Client: The target is a DUF1579 domain-containing protein, with this sequence: MRNKSLDLLNPYIGKWKTEGLTMLGDIITGTDTYEWVDGGFFLKHQVDLMRGDKTIRSLEITHYDDMEEVFRSQSFDNEGCISISTLKIYDDIILIFADNERFKGNFKTNTIEGTWEQFDGKNWVQWMDIKLTRIYL

The starting minibinder is: MEEDLARIQSLMAELKAVPDDPESRPERTEIILALYDVWSSASGGDAAEVEAVFDEALAFLARRRRER

Folding the sequences together gives this model.
Amino acid sequence: MRNKSLDLLNPYIGKWKTEGLTMLGDIITGTDTYEWVDGGFFLKHQVDLMRGDKTIRSLEITHYDDMEEVFRSQSFDNEGCISISTLKIYDDIILIFADNERFKGNFKTNTIEGTWEQFDGKNWVQWMDIKLTRIYL
Amino acid sequence: MEEDLARIQSLMAELKAVPDDPESRPERTEIILALYDVWSSASGGDAAEVEAVFDEALAFLARRRRER
Repeated sequence: MRNKSLDLLNPYIGKWKTEGLTMLGDIITGTDTYEWVDGGFFLKHQVDLMRGDKTIRSLEITHYDDMEEVFRSQSFDNEGCISISTLKIYDDIILIFADNERFKGNFKTNTIEGTWEQFDGKNWVQWMDIKLTRIYL
Repeated sequence: MEEDLARIQSLMAELKAVPDDPESRPERTEIILALYDVWSSASGGDAAEVEAVFDEALAFLARRRRER
């Protein structure tokens, strides 16, 4: 039986124009696309971004862990890396936790805005701000 | 700071006092983000206790959502 908590992911569905800036001055541009895998148990997230001159492409799959009551994500990128994270959603707030990075942000009507922080070995430091704007077609 | 536990406990109390309705959503959002900020920057001897309060706050929010 599909867990009702998966409905919390519905606001992600669609295609988004992504803009961002890193603390080093790199400009982020591109798109993020979210859709349900047929059946509605897995959220598919396609990342198609540029960071400065570097292409960032990944496929991320998110599911709900019934035992721990948390969303879990696996990401597969264009450098051959597999990354794991957890996701929590409360009202319009989005929290993502990974080993050395974490995100806080929120849904607004047609945008997602937030900040990534990165662990530098001693402290968590803000390293990237992003804004996703829904593309209507 | 060594005041992190007192602050996050105060924020938890504020969260519980805010009504669970759409009109109060902006206030809830500010409180949740403040809870995150205290938790995420806690580095003192009370960091484990701060994290426990943060986890309690998230569990509280999850319970309210299930009850809607």

Consultant: All the structures and binding effects we discuss are computed, not measured.

Client: The first mutant changes the binder's serine 40 to glutamate. The serine's backbone hydrogen-bonds to the target's Arg102. What happens?

Consultant: It underperforms the starting design, our initial reference, in silico. The prediction cannot place it reliably on the target. Glutamate might seem a natural partner for arginine, but a long, charged side chain may not fit here.

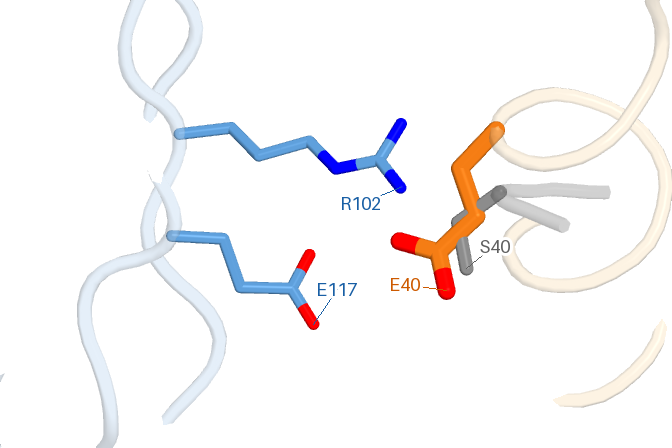
Serine 40 to glutamate near the target's Arg102 and Glu117, with the old side chain gray, the new one orange and target residues blue. These views use one predicted model apiece and draw its polar contacts as dashes; the discussion ignores those that don't recur across predictions.

Client: What about threonine 29 to valine? In the binder's second helix, Thr29 rests against the target's Ile93.

Consultant: The mutant is about level in silico, so the reference stays. Valine keeps that contact, suggesting the hydroxyl is dispensable. Elsewhere, the binder's Arg68 loses its salt bridge to the target's Asp91.

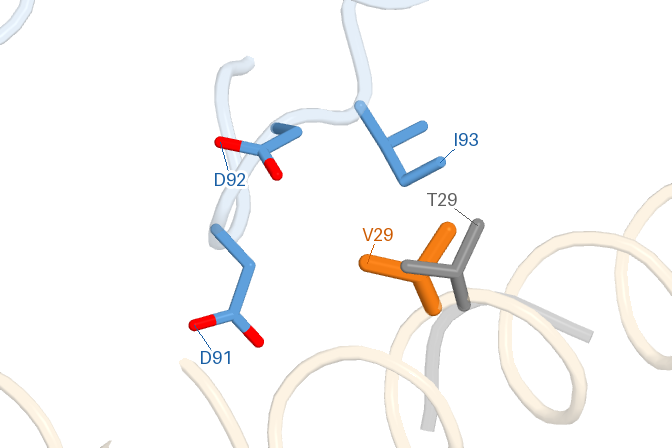
Threonine 29 to valine, with the target's Asp91, Asp92 and Ile93.

Client: And phenylalanine 54 to glutamine, in the third helix? The ring only grazes the target's Leu95.

Consultant: This one underperforms in silico, with no dependable binding position. So light a contact hardly explains that; perhaps the ring supports the binder's own fold.

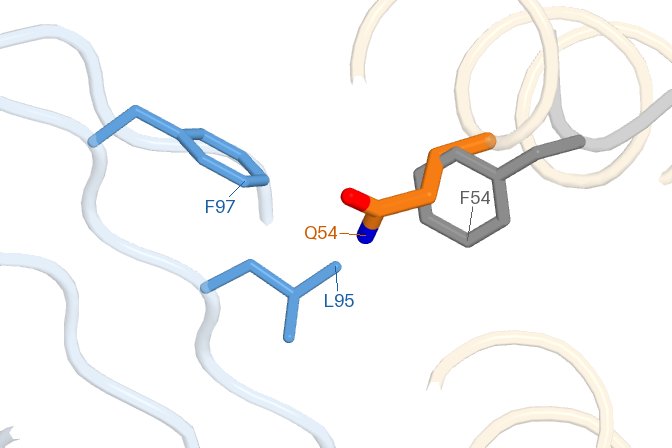
Phenylalanine 54 to glutamine, overlaid on the reference pose, with the target's Leu95 and Phe97.

Client: How does serine 40 to alanine fare, at the backbone contact with the target's Arg102?

Consultant: It outperforms by a wide margin in silico and becomes the reference. The backbone hydrogen bond survives, while the binder's Tyr36 loses its own to Arg102, and Arg68 loses its salt bridge. The contacts don't explain the gain. Alanine is small and favors helices, which may suit a spot where glutamate does poorly.

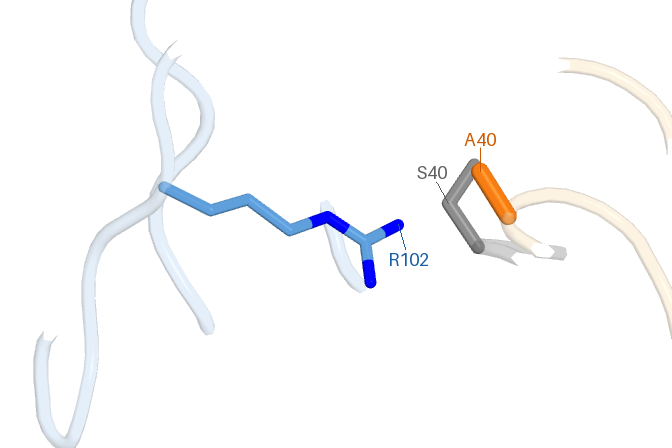
Serine 40 to alanine, beside the target's Arg102.

Client: With Ala40 in place, what about aspartate 37 to glutamine? Asp37 forms a salt bridge with the target's Lys104.

Consultant: The mutant underperforms badly in silico, and its placement is uncertain. Glutamine can hydrogen-bond, but it lacks the negative charge that probably holds the lysine.

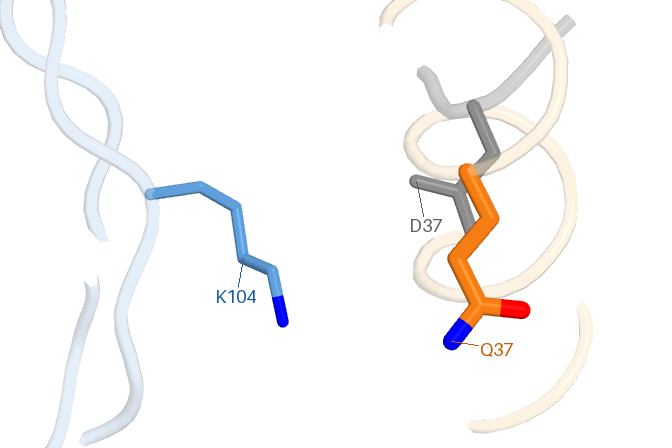
Aspartate 37 to glutamine, beside the target's Lys104.

Client: Take arginine 66 to threonine. In the third helix, Arg66 lies against the target's Glu69 and pairs with its charge.

Consultant: In silico, it underperforms the reference. Threonine makes no lasting contact with the target, presumably because it is both too short and uncharged.

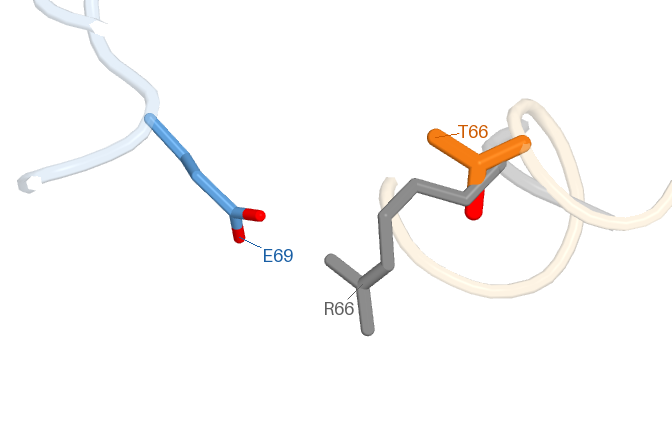
Arginine 66 to threonine, with the target's Glu69.

Client: And next door, arginine 65 to glutamine? Arg65 touches the target's Leu8 and hydrogen-bonds to the backbone of its Ile89.

Consultant: That mutant outperforms in silico and is the new reference. Glutamine keeps the Ile89 bond, adds one to the backbone of the target's Asp91 and nestles against its Tyr90. The binder's Arg68 also regains its salt bridge to Asp91. An amide both donates and accepts hydrogen bonds, which may suit this exposed backbone.

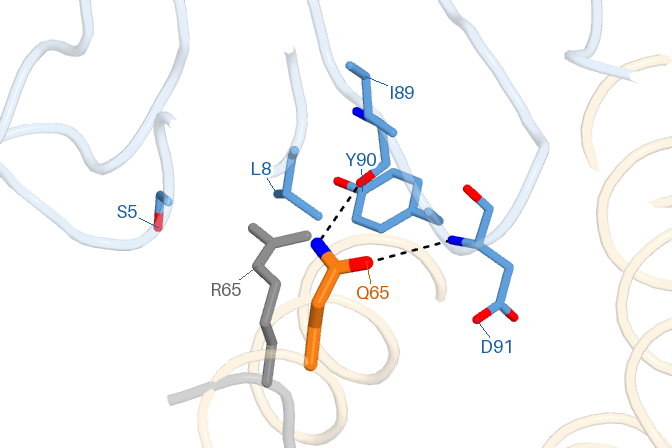
Arginine 65 to glutamine, with the target's Ser5, Leu8, Ile89, Tyr90 and Asp91.

Client: What does arginine 25 to lysine do? This second-helix arginine touches the target's Asp91 and Asp92, forming a salt bridge with the latter.

Consultant: It makes little difference in silico, and the reference keeps arginine. Lysine still touches Asp91 and bridges to Asp92, so either positive side chain seems to serve this acidic loop.

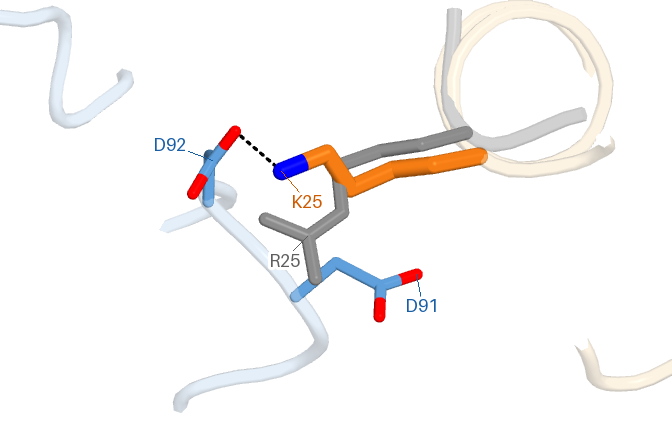
Arginine 25 to lysine, with the target's Asp91 and Asp92.

Client: How about tyrosine 36 to leucine? From the second helix, Tyr36 lies across the target's Leu95, Phe97 and Lys104.

Consultant: The mutant underperforms heavily in silico. Leucine reaches Leu95 and Lys104 but misses Phe97. The binder also loses contacts from Thr29 to Ile93, Leu33 to Lys104, and Gln65 to the Asp91 backbone. Being hydrophobic seems insufficient without the ring's broad surface.

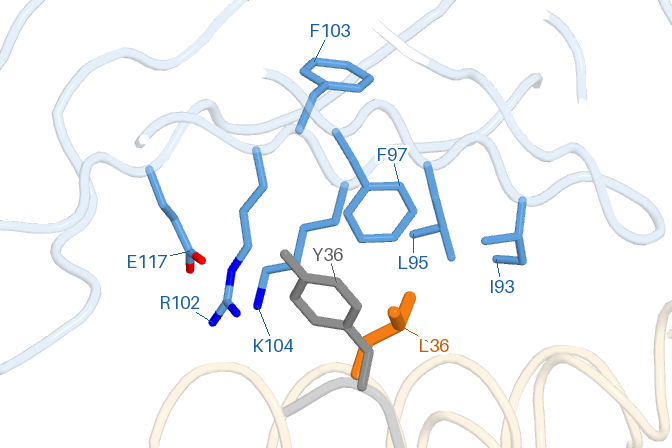
Tyrosine 36 to leucine, with target residues including Leu95, Phe97 and Lys104.

Client: And tyrosine 36 to asparagine, facing those same target residues?

Consultant: Here the computation shows the mutant underperforming by a long way, with no trustworthy docking position. A short, polar amide probably cannot cover this largely nonpolar patch.

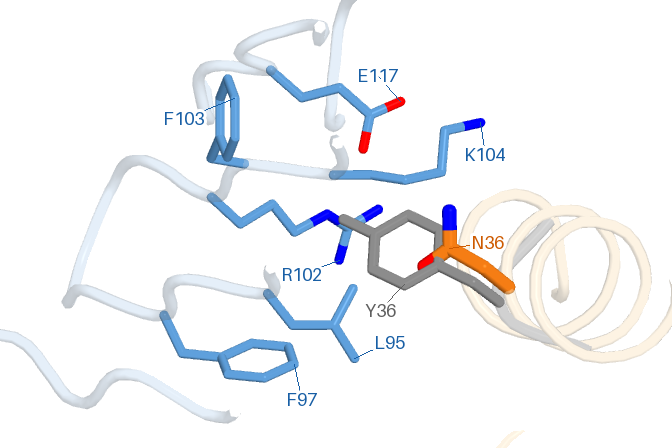
Tyrosine 36 to asparagine, overlaid on the reference pose, near the target's Leu95, Phe97 and Lys104.

Client: What comes of aspartate 37 to tryptophan, at the salt bridge with the target's Lys104?

Consultant: It greatly underperforms in silico and finds no convincing placement. Tryptophan can stack against lysine, but like glutamine it removes the negative charge, the likeliest common cause.

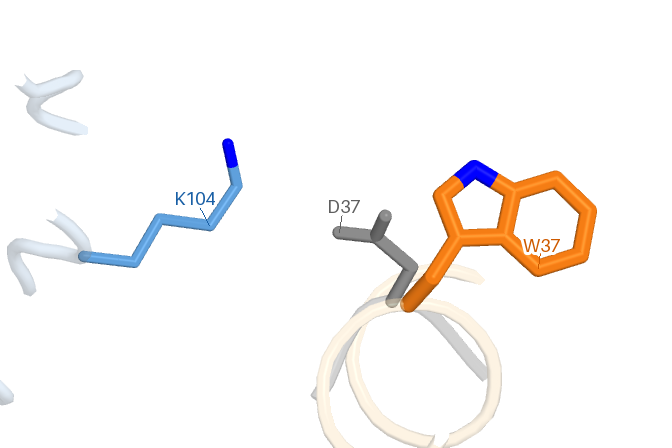
Aspartate 37 to tryptophan, beside the target's Lys104.

Client: Consider leucine 61 to alanine. In the third helix, Leu61 leans on the target's Tyr90.

Consultant: This mutant outperforms in silico and takes over as the reference. Alanine still touches Tyr90, and now the binder's Ile32 does too. The smaller side chain may let the ring settle between the binder's second and third helices.

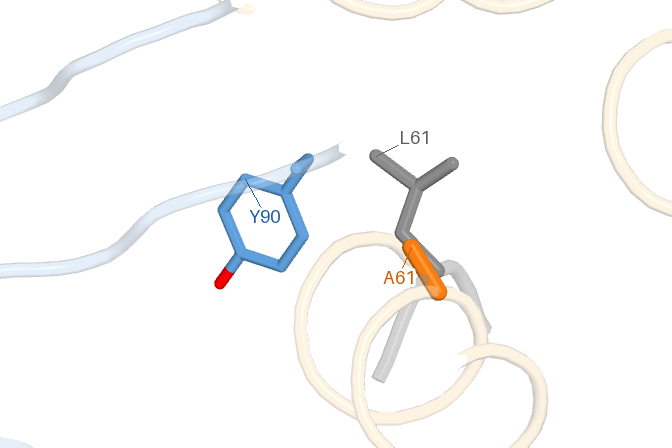
Leucine 61 to alanine, against the target's Tyr90.

Client: What about tyrosine 36 to glutamine, where the ring meets the target's Leu95, Phe97 and Lys104?

Consultant: Against the new reference, it underperforms sharply in silico. Its position on the target is unresolved. Glutamine is longer than asparagine, but that apparently cannot replace an aromatic face.

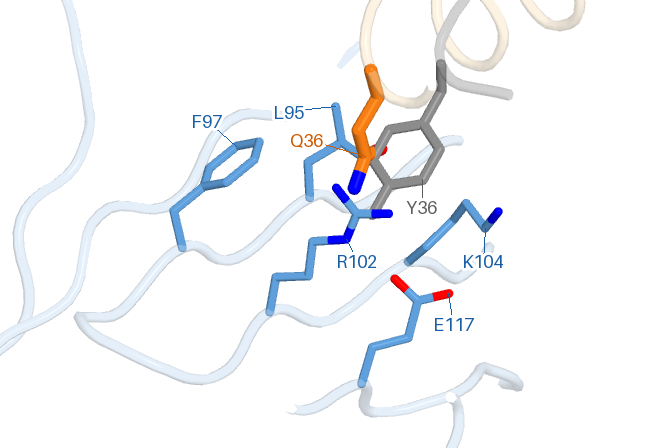
Tyrosine 36 to glutamine, with target residues including Leu95, Phe97 and Lys104.

Client: And arginine 28 to glutamate? This second-helix arginine forms a salt bridge with the target's Asp91.

Consultant: In silico the mutant underperforms by a large margin, and no reliable complex emerges. Reversing the charge likely turns attraction to the acidic loop into repulsion.

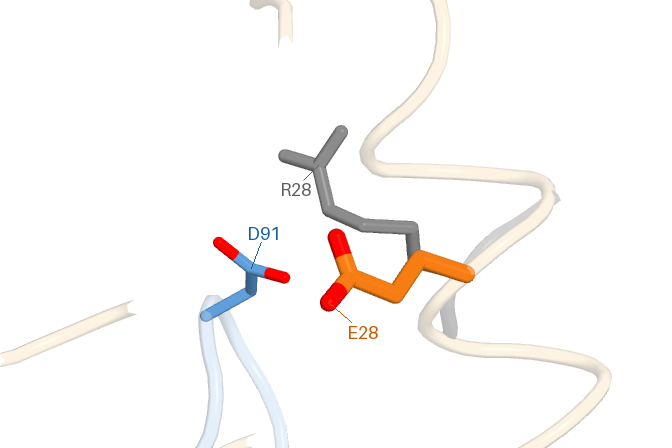
Arginine 28 to glutamate, overlaid on the reference pose, with the target's Asp91.

Client: How does tyrosine 36 to serine do, over the target's Leu95, Phe97 and Lys104?

Consultant: It too underperforms severely in silico, leaving the binding position in doubt. Serine offers a hydroxyl without the ring, and the missing ring is what every mutation here shares.

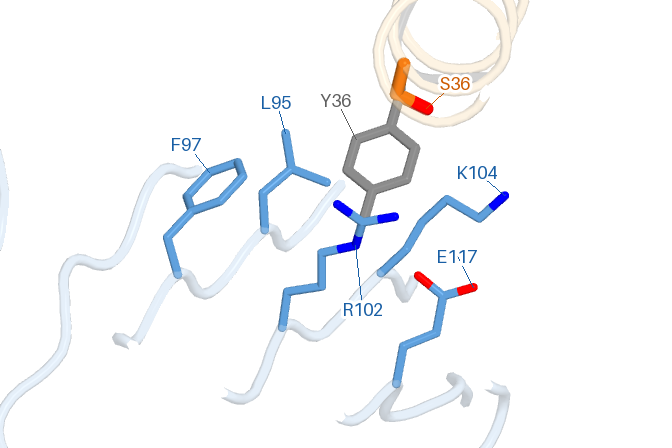
Tyrosine 36 to serine, overlaid on the reference pose, near the target's Leu95, Phe97 and Lys104.

Client: What about arginine 25 to asparagine? In the current reference, Arg25 touches the target's Asp91 and forms salt bridges with both it and Asp92.

Consultant: The mutant underperforms steeply in silico. Asparagine still touches Asp91, but the salt bridges vanish, and a new hydrogen bond from the backbone of the binder's Arg68 to the target's Lys4 does not compensate. Since lysine is tolerated, positive charge and reach probably matter most.

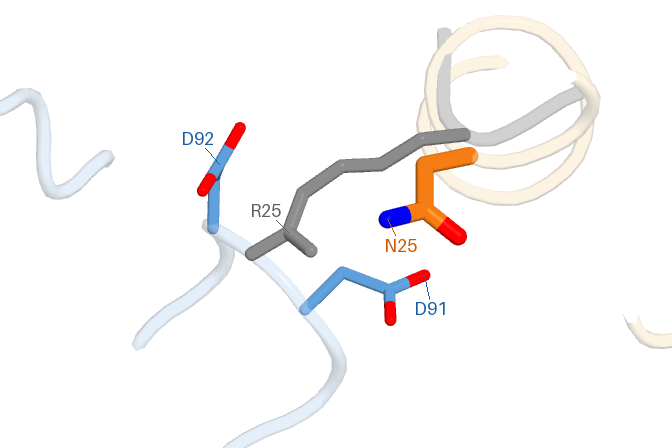
Arginine 25 to asparagine, with the target's Asp91 and Asp92.

Client: Which design is best overall?

Consultant: The one combining serine 40 to alanine, arginine 65 to glutamine and leucine 61 to alanine. It far outperforms the start in silico, and its interface is predicted with confidence.

Its sequence is: MEEDLARIQSLMAELKAVPDDPESRPERTEIILALYDVWASASGGDAAEVEAVFDEALAFAARRQRER

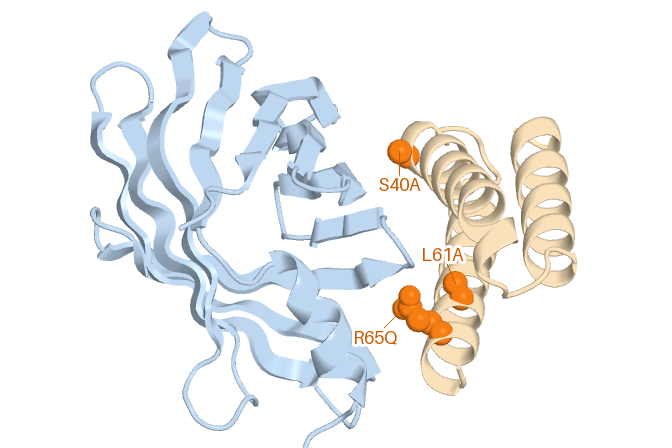
The final complex, with the target pale blue, the binder pale orange and the side chains that differ from the start as orange spheres.

Client: So what does this target want from a binder?

Consultant: The predictions favor an aromatic ring at binder position 36, covering the target's Leu95, Phe97 and Lys104. Only tyrosine is tested among the aromatics. Around it, the binder's Thr29, Ile32 and Leu33 meet Ile93, its Trp39 meets Phe97 and Arg102, and its Ile32, Leu58 and Ala61 surround Tyr90.

They also favor matched charges: long, positive side chains at binder positions 25 and 28 for the target's Asp91 and Asp92 loop, aspartate at 37 for its Lys104, and arginine at 66 for its Glu69. Alanine is preferred at 40 and 61, and glutamine at 65, where the partner is target backbone.

For predicted binding, avoid giving up the rings at 36 and 54, neutralizing or reversing the charges at 25, 28, 37 and 66, or putting glutamate at 40.